User: My target is a DipZ thioredoxin-like C-terminal domain-containing protein from Streptomyces, and my binder is a nanobody.

Target sequence: MDDLTADRTPEAYLSNLRIRGCVGTPLVDDKPTAYSFPQGSLPLDKLSLDGTWTAGYEHFVAGPDARLAFAYRAKNANLVLAGTGKVTVFVNGETTRTIDVSGSPTLYRLTDDRSARNAHLELRLDEGLQAYAFTFG

Starting design: QVQLQESGGGLVQPGGSLRLSCAASGFTVYDSWMSWVRQAPGEGREWVSSIMPGSDITYYADSVKGRFTIARDNVKNTLYLLMDSLKSDDTAVYYCARLNPDETPSWSWGQGTQVTVSS

Predicted complex (target, then binder):
Amino acid sequence: MDDLTADRTPEAYLSNLRIRGCVGTPLVDDKPTAYSFPQGSLPLDKLSLDGTWTAGYEHFVAGPDARLAFAYRAKNANLVLAGTGKVTVFVNGETTRTIDVSGSPTLYRLTDDRSARNAHLELRLDEGLQAYAFTFG
Amino acid sequence: QVQLQESGGGLVQPGGSLRLSCAASGFTVYDSWMSWVRQAPGEGREWVSSIMPGSDITYYADSVKGRFTIARDNVKNTLYLLMDSLKSDDTAVYYCARLNPDETPSWSWGQGTQVTVSS
């Protein structure tokens, strides 16, 4: 059957005003704050932060030891990033790639599967990277 | 093969408006991360704006935010930059760029179109 309306994870804005589905340590606007992943498994379509982040209006800025987890369902997960640094991508506990980020906001492909699936994404971001929004396809 | 053809540049007075066009072939604009980048004489390239594939999400450099609008026409497979409230600092060659879908980020560029804002 054609499943054009499949339960694909919706776009997620890394914005202190627009974010939905961020769990764990409550967000603190516009100042560096230490976050911790919640205990247990992350529910589908939810994300959480670990390490130091600054949660701004248009983007979150990675601080020391910044990590982000996202439980999603899609063929691919993508993230808009700016700045200079590396992102290490873990899918279901396995390192799958390291992405070199540089320059202006640009869309980076984090995962690319042949068909939609549920996956646990974890990202480790170099300090200073700016993360704007996830899209899923 | 990927091709990008910019047009619509010209000479305008400060405060004026222009619409730049980028006709694309060899790929679908709607499915691509597309950007406008400009270069003033003797300067490096400066990112201006980008549009997300498959959605209406757009991004702008602080220097143009509120004055420029990136848009696309999926029937014509064309990217636009609507430029309002132009200033002399906007004088540059404007390039359309497409993020290629390979493993190493790379860009396809058009030839550029000159925008000159002078009193």
């Amino acid at each position: 059957m054609d499943d054009l309306t499949a339960d694909r994870t919706p776009e997620a804005y890394l914005s202190n005003l627009r974010i939905r589905g961020c769990v764990g340590t409550p967000l603190v606007d516009d100042k560096p704050t230490a976050y911790s992943f919640p205990q247990g498994s992350l529910p589908l379509d939810k994300l959480s932060l670990d390490g130091t982040w600054t949660a701004g209006y248009e983007h979150f800025v990675a601080g020391p030891d910044a990590r982000l987890a996202f439980a999603y369902r899609a063929k691919n997960a993508n993230l808009v990033l700016a700045g200079t640094g590396k992102v290490t991508v873990f899918v279901n506990g396995e390192t799958t790639r390291t992405i070199d980020v540089s320059g202006s906001p640009t869309l980076y492909r984090l995962t690319d599967d042949r068909s939609a699936r549920n996956a646990h994404l974890e990202l480790r971001l170099d300090e200073g990277l700016q993360a704007y929004a996830f899209t899923f396809g | 093969q990927v091709q990008l053809q910019e047009s619509g540049g010209g000479l305008v007075q400060p405060g004026g408006s222009l619409r730049l066009s980028c006709a694309a072939s060899g790929f679908t604009v709607y499915d691509s991360w597309m950007s406008w980048v400009r270069q003033a004489p003797g300067e490096g390239r400066e990112w201006v704006s980008s549009i997300m594939p498959g959605s209406d999400i757009t991004y702008y450099a602080d220097s143009v935010k509120g004055r420029f609008t990136i848009a696309r026409d999926n029937v014509k497979n064309t990217l636009y930059l609507l430029m309002d409230s132009l200033k002399s600092d906007d004088t540059a060659v404007y390039y359309c760029a497409r993020l290629n879908p390979d493993e190493t980020p790379s860009w396809s560029w058009g030839q550029g179109t000159q925008v000159t804002v002078s009193s």

How does this design sit on the target?

Model: All structures and binding outcomes here are predicted by computation, not measured in a laboratory. Numbering is sequential along each chain rather than by an antibody scheme.

The binder's W33, in CDR1, lies against target V80, P105, T106 and L107, a largely nonpolar patch. In CDR2, M52 meets target V80, L107 and T135, P53 rests on target L107, I57 on target Y13, and Y59 on target V80 and Y132. In CDR3, L99 and W107 lean on target T106, the binder's own P105 meets target Y108, and E103 forms a salt bridge with target R97. From the framework, W47 covers target S104 and P105, and K65 pairs with target E58.

Each mutant is compared with the parent sequence, meaning the best design up to that point.

User: What does W33Y do in CDR1?

Model: Predicted affinity decreases with W33Y. The tryptophan spans target V80, P105, T106 and L107, whereas the tyrosine mutant has no reliable modelled placement, so its contacts are unknown. Tyrosine stays aromatic but is smaller and carries a hydroxyl, which may be poorly suited to this nonpolar patch. The parent sequence stays as it is.

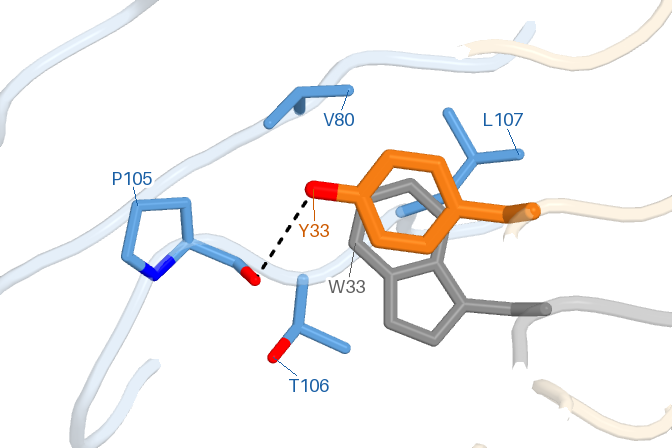
W33Y beside target V80, P105, T106 and L107, with the old side chain in gray, the new one in orange and target residues in blue. The close-ups each come from a single predicted structure, whose polar contacts are dashed; the text goes by what most predictions agree on, which may be fewer bonds.

User: And I57F, in CDR2?

Model: I57F underperforms in silico by a wide margin and is dropped. Isoleucine rests against target Y13, but with phenylalanine the binding arrangement becomes uncertain. Two aromatic rings can pack well together, though only at suitable distances and angles, and this site may not accommodate a rigid ring.

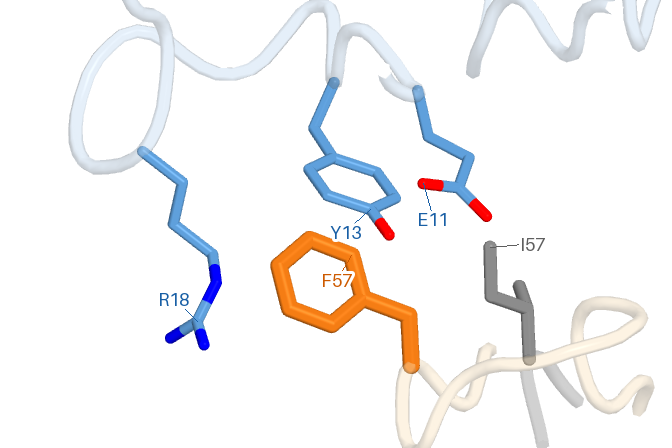
I57F with target E11, Y13 and R18.

User: How does S50V fare, also in CDR2?

Model: Predicted affinity decreases sharply, so S50 stays. The serine only grazes target P105, and the valine mutant yields no trustworthy complex. A light contact need not mean there is space to fill: the branched valine may crowd its neighbours, or the serine hydroxyl may matter to the binder's own structure.

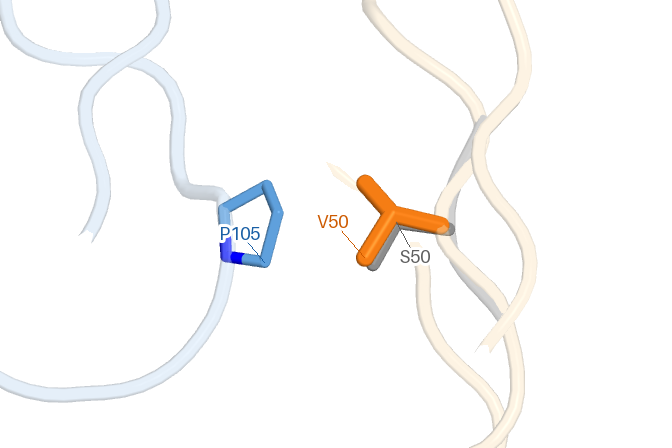
S50V laid onto the parent sequence's pose, next to target P105.

User: What about Y59F, further along CDR2?

Model: Predicted affinity is essentially unchanged, and the edit is not carried forward. Phenylalanine lies against target V80 and Y132 just as tyrosine does. This suggests that, in this parent sequence, the ring does most of the work and the hydroxyl adds little.

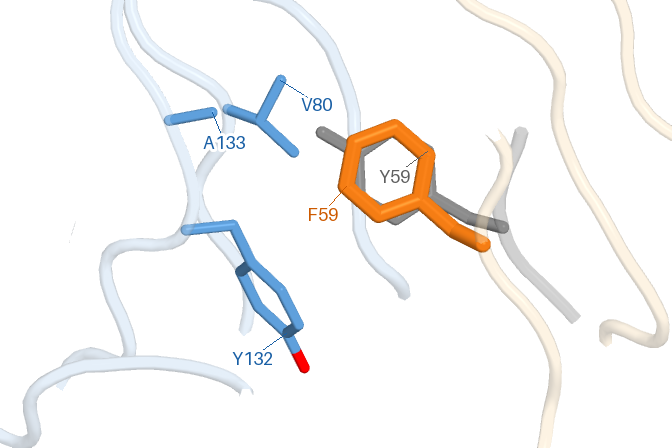
Y59F with target V80, Y132 and A133.

User: What happens with I57R?

Model: I57R performs about level with the parent sequence in silico, so isoleucine remains. Arginine keeps the contact with target Y13, plausibly through its long, flexible chain, but brings a positive charge close to target R18. Any benefit of the new side chain may be offset by that repulsion.

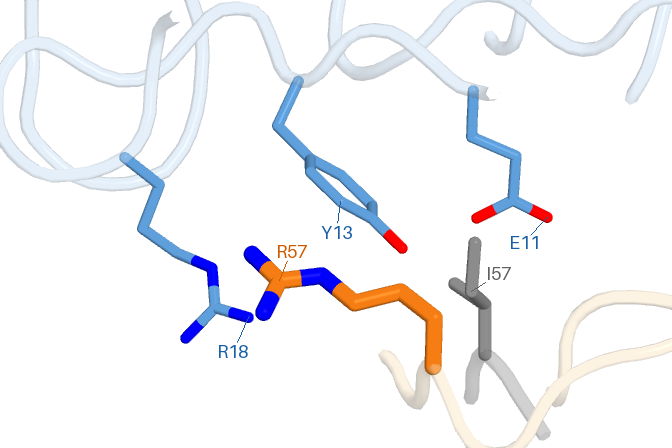
I57R with target E11, Y13 and R18.

User: And P53W, in the same loop?

Model: P53W brings a large decrease in predicted affinity and is set aside. The compact proline sits on target L107, while the tryptophan mutant cannot be placed with confidence. The edit both adds bulk and removes proline's restraint on the backbone, and either could disturb the shape of CDR2.

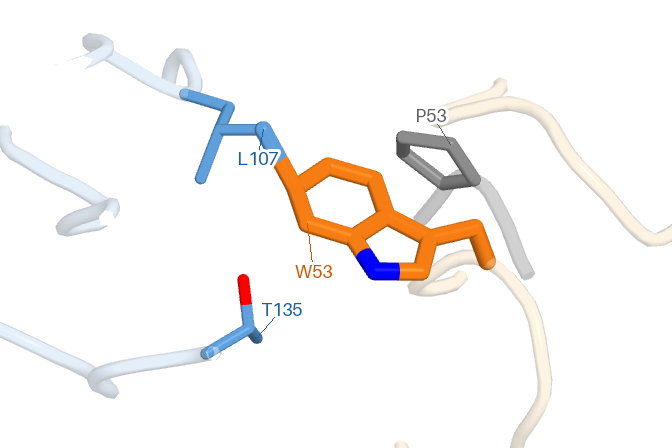
P53W with target L107 and T135.

User: How does Y59L compare?

Model: It badly underperforms the parent sequence in silico. Tyrosine's packing against target V80 and Y132 gives way to a complex too uncertain to interpret. Since phenylalanine is tolerated, being hydrophobic seems insufficient here, and leucine probably lacks the necessary reach and flat face. Y59 is kept.

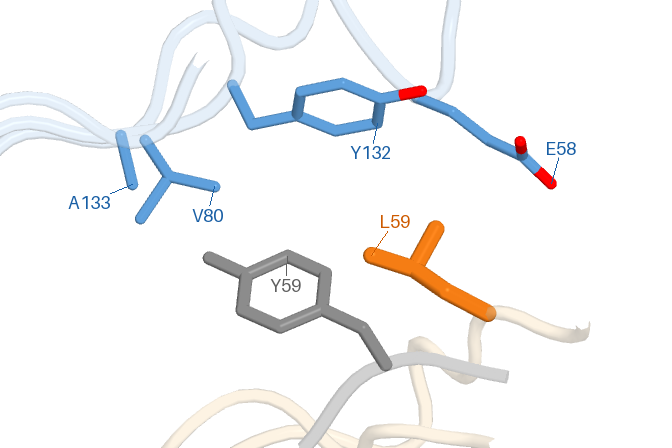
Y59L with target E58, V80, Y132 and A133.

User: And Y59V?

Model: Predicted affinity decreases steeply here too, leaving the parent sequence in place. No dependable binding mode emerges. Valine is shorter still than leucine and is unlikely to bridge target V80 and Y132 as the ring does.

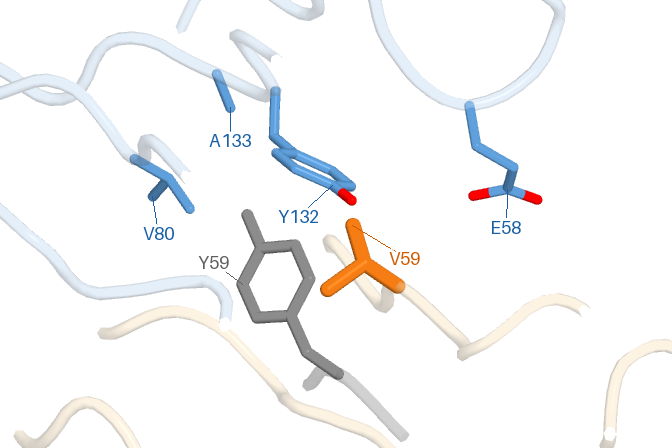
Y59V with target E58, V80, Y132 and A133.

User: What does S50W do?

Model: This mutant strongly underperforms in silico and is not retained. Serine's glancing contact with target P105 is exchanged for the largest side chain available, and the nanobody has no clear position on the target. Taken with S50V, this suggests that position 50 needs to stay small, and perhaps polar.

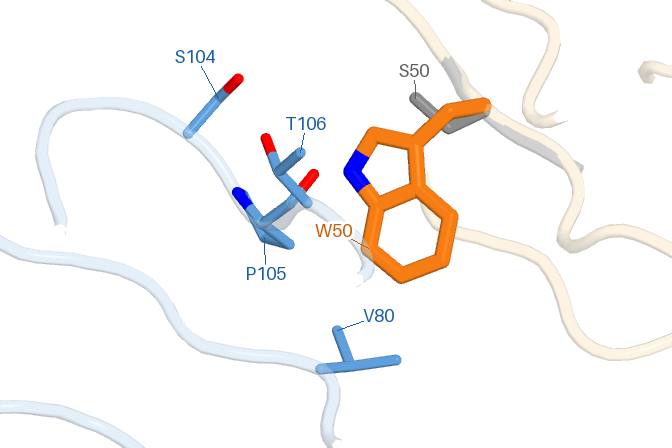
S50W laid onto the parent sequence's pose, with target V80, S104, P105 and T106.

User: What about L99Y, in CDR3?

Model: With L99Y, predicted affinity decreases greatly, so leucine stays. It sits against target T106, which the binder's W33 and W107 also touch. The mutant's contacts cannot be read reliably, but a longer, rigid side chain with a polar tip may not fit among those neighbours.

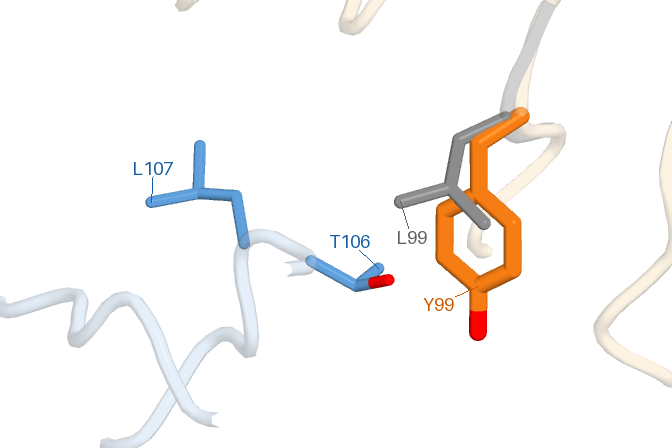
L99Y laid onto the parent sequence's pose, with target T106 and L107.

User: How does W33T fare?

Model: W33T underperforms heavily in silico and is discarded. The prediction offers no convincing complex for it. A small, polar threonine probably cannot replace the broad surface that tryptophan lays across target V80, P105, T106 and L107.

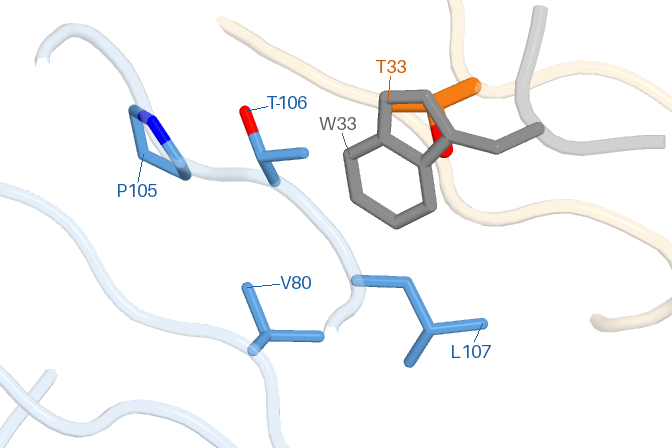
W33T with target V80, P105, T106 and L107.

User: And W33F?

Model: Predicted affinity increases, and the W33F mutant becomes the parent sequence. Phenylalanine keeps tryptophan's contacts with target V80, P105, T106 and L107. Elsewhere, the binder's P105 gains a contact with target T106, while M52 loses target T135 and Y59 loses target V80.

The variants at this position suggest that the patch prefers a compact, wholly nonpolar ring. Threonine has no ring, tryptophan is bulkier, and tyrosine differs from phenylalanine only by a hydroxyl, which may clash or be costly to bury.

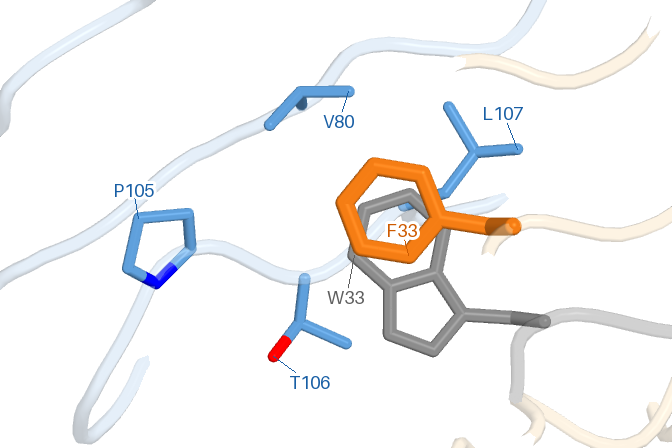
W33F with target V80, P105, T106 and L107.

User: What does M52L do in CDR2 of this parent sequence?

Model: M52L outperforms it in silico and is carried forward alongside W33F. Methionine presses against target V80, whereas leucine only brushes target E11, Y13, V80, A133 and T135. Those lighter contacts do not explain the gain by themselves. Leucine is less flexible than methionine, so it may give up less freedom on binding or let neighbouring residues settle better.

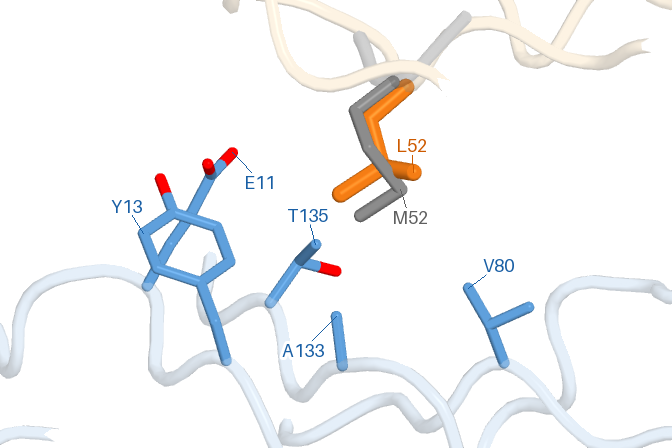
M52L with target E11, Y13, V80, A133 and T135.

User: What about I57K?

Model: I57K increases predicted affinity and joins W33F and M52L in the parent sequence. Like isoleucine, lysine lies against target Y13, but it also puts a positive charge near target R18, so the contacts give no clear reason for the improvement. Its slender chain may follow the ring while its charged tip stays in water. Arginine makes no clear difference here, but that comparison uses the starting design, so the contrast could reflect the other edits as well as the side chain.

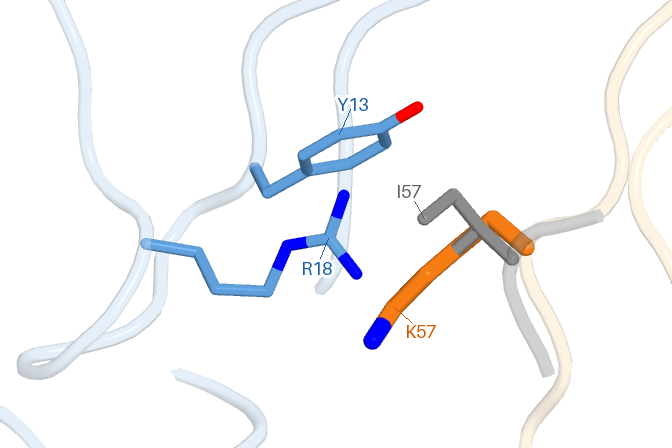
I57K with target Y13 and R18.

User: How does Y59V behave in this background?

Model: It underperforms severely in silico, and tyrosine is retained. In the current parent sequence, Y59 lies against target E58 and Y132 and makes a hydrogen bond to the backbone of Y132. The mutant has no credible docked arrangement. Valine's side chain cannot form that bond and probably loses the packing too, consistent with its large predicted cost in both backgrounds.

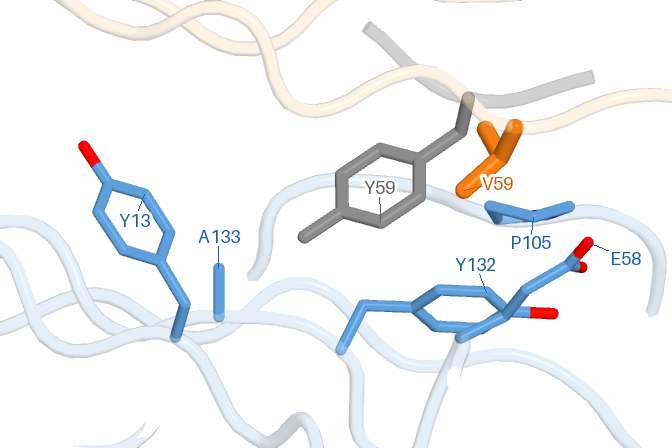
Y59V with target Y13, E58, P105, Y132 and A133.

User: And L52F?

Model: Predicted affinity decreases by a large margin, so L52 stays. Leucine lightly touches target E11, Y13, V80, A133 and T135, while the phenylalanine mutant's position is unresolved. With so many residues close by, the space may accept methionine or leucine yet be too tight for a rigid ring.

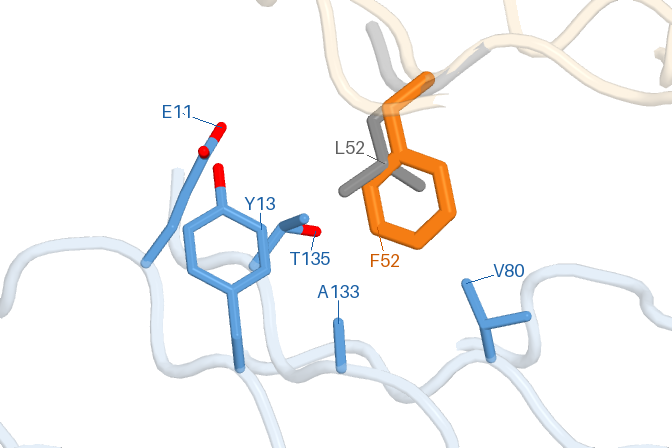
L52F with target E11, Y13, V80, A133 and T135.

User: Which design ranks highest overall?

Model: The mutant combining W33F, M52L and I57K does. It far outperforms the starting design in silico, and its interface is predicted with confidence.

Final design: QVQLQESGGGLVQPGGSLRLSCAASGFTVYDSFMSWVRQAPGEGREWVSSILPGSDKTYYADSVKGRFTIARDNVKNTLYLLMDSLKSDDTAVYYCARLNPDETPSWSWGQGTQVTVSS

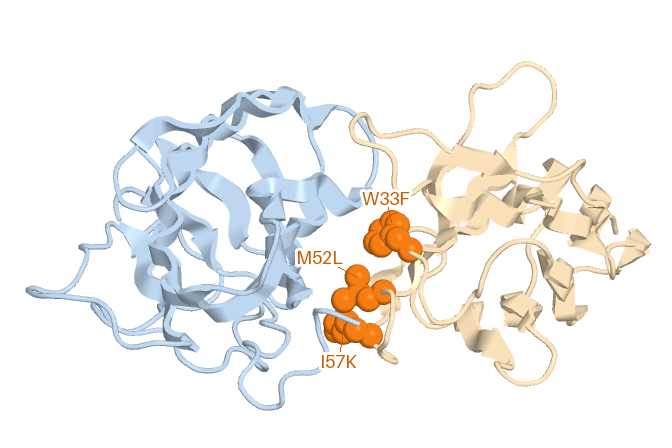
The whole final complex, with the target in pale blue, the binder in pale orange and the side chains changed by W33F, M52L and I57K as orange spheres.

User: What does this target want from a binder?

Model: The predictions favor close-fitting nonpolar cover over target V80 and the stretch from S104 to Y108. The binder's F33 lies across target V80, P105, T106 and L107. Around it, W47 meets target S104 and P105, P53 meets target L107, L99 meets target T106 and L107, W107 meets target T106, and the binder's P105 meets target Y108.

They also favor an aromatic ring at binder position 59 against target Y132, leucine at 52, a small serine at 50, and a flexible lysine at 57 along target Y13. Polar contacts complete the modelled interface: binder S55 hydrogen-bonds to target E11, Y59 bonds to the backbone of target Y132, and K65 forms a salt bridge with target E58. No mutant tests binder positions 47, 55, 65, 105 or 107, so their roles rest on the modelled contacts alone.

The predictions argue against tyrosine or threonine at 33, against losing the ring at 59, against enlarging 50, and against bulky aromatics at 52, 53, 57 and 99. On this surface, predicted affinity seems to depend more on the fit of a side chain than on its size.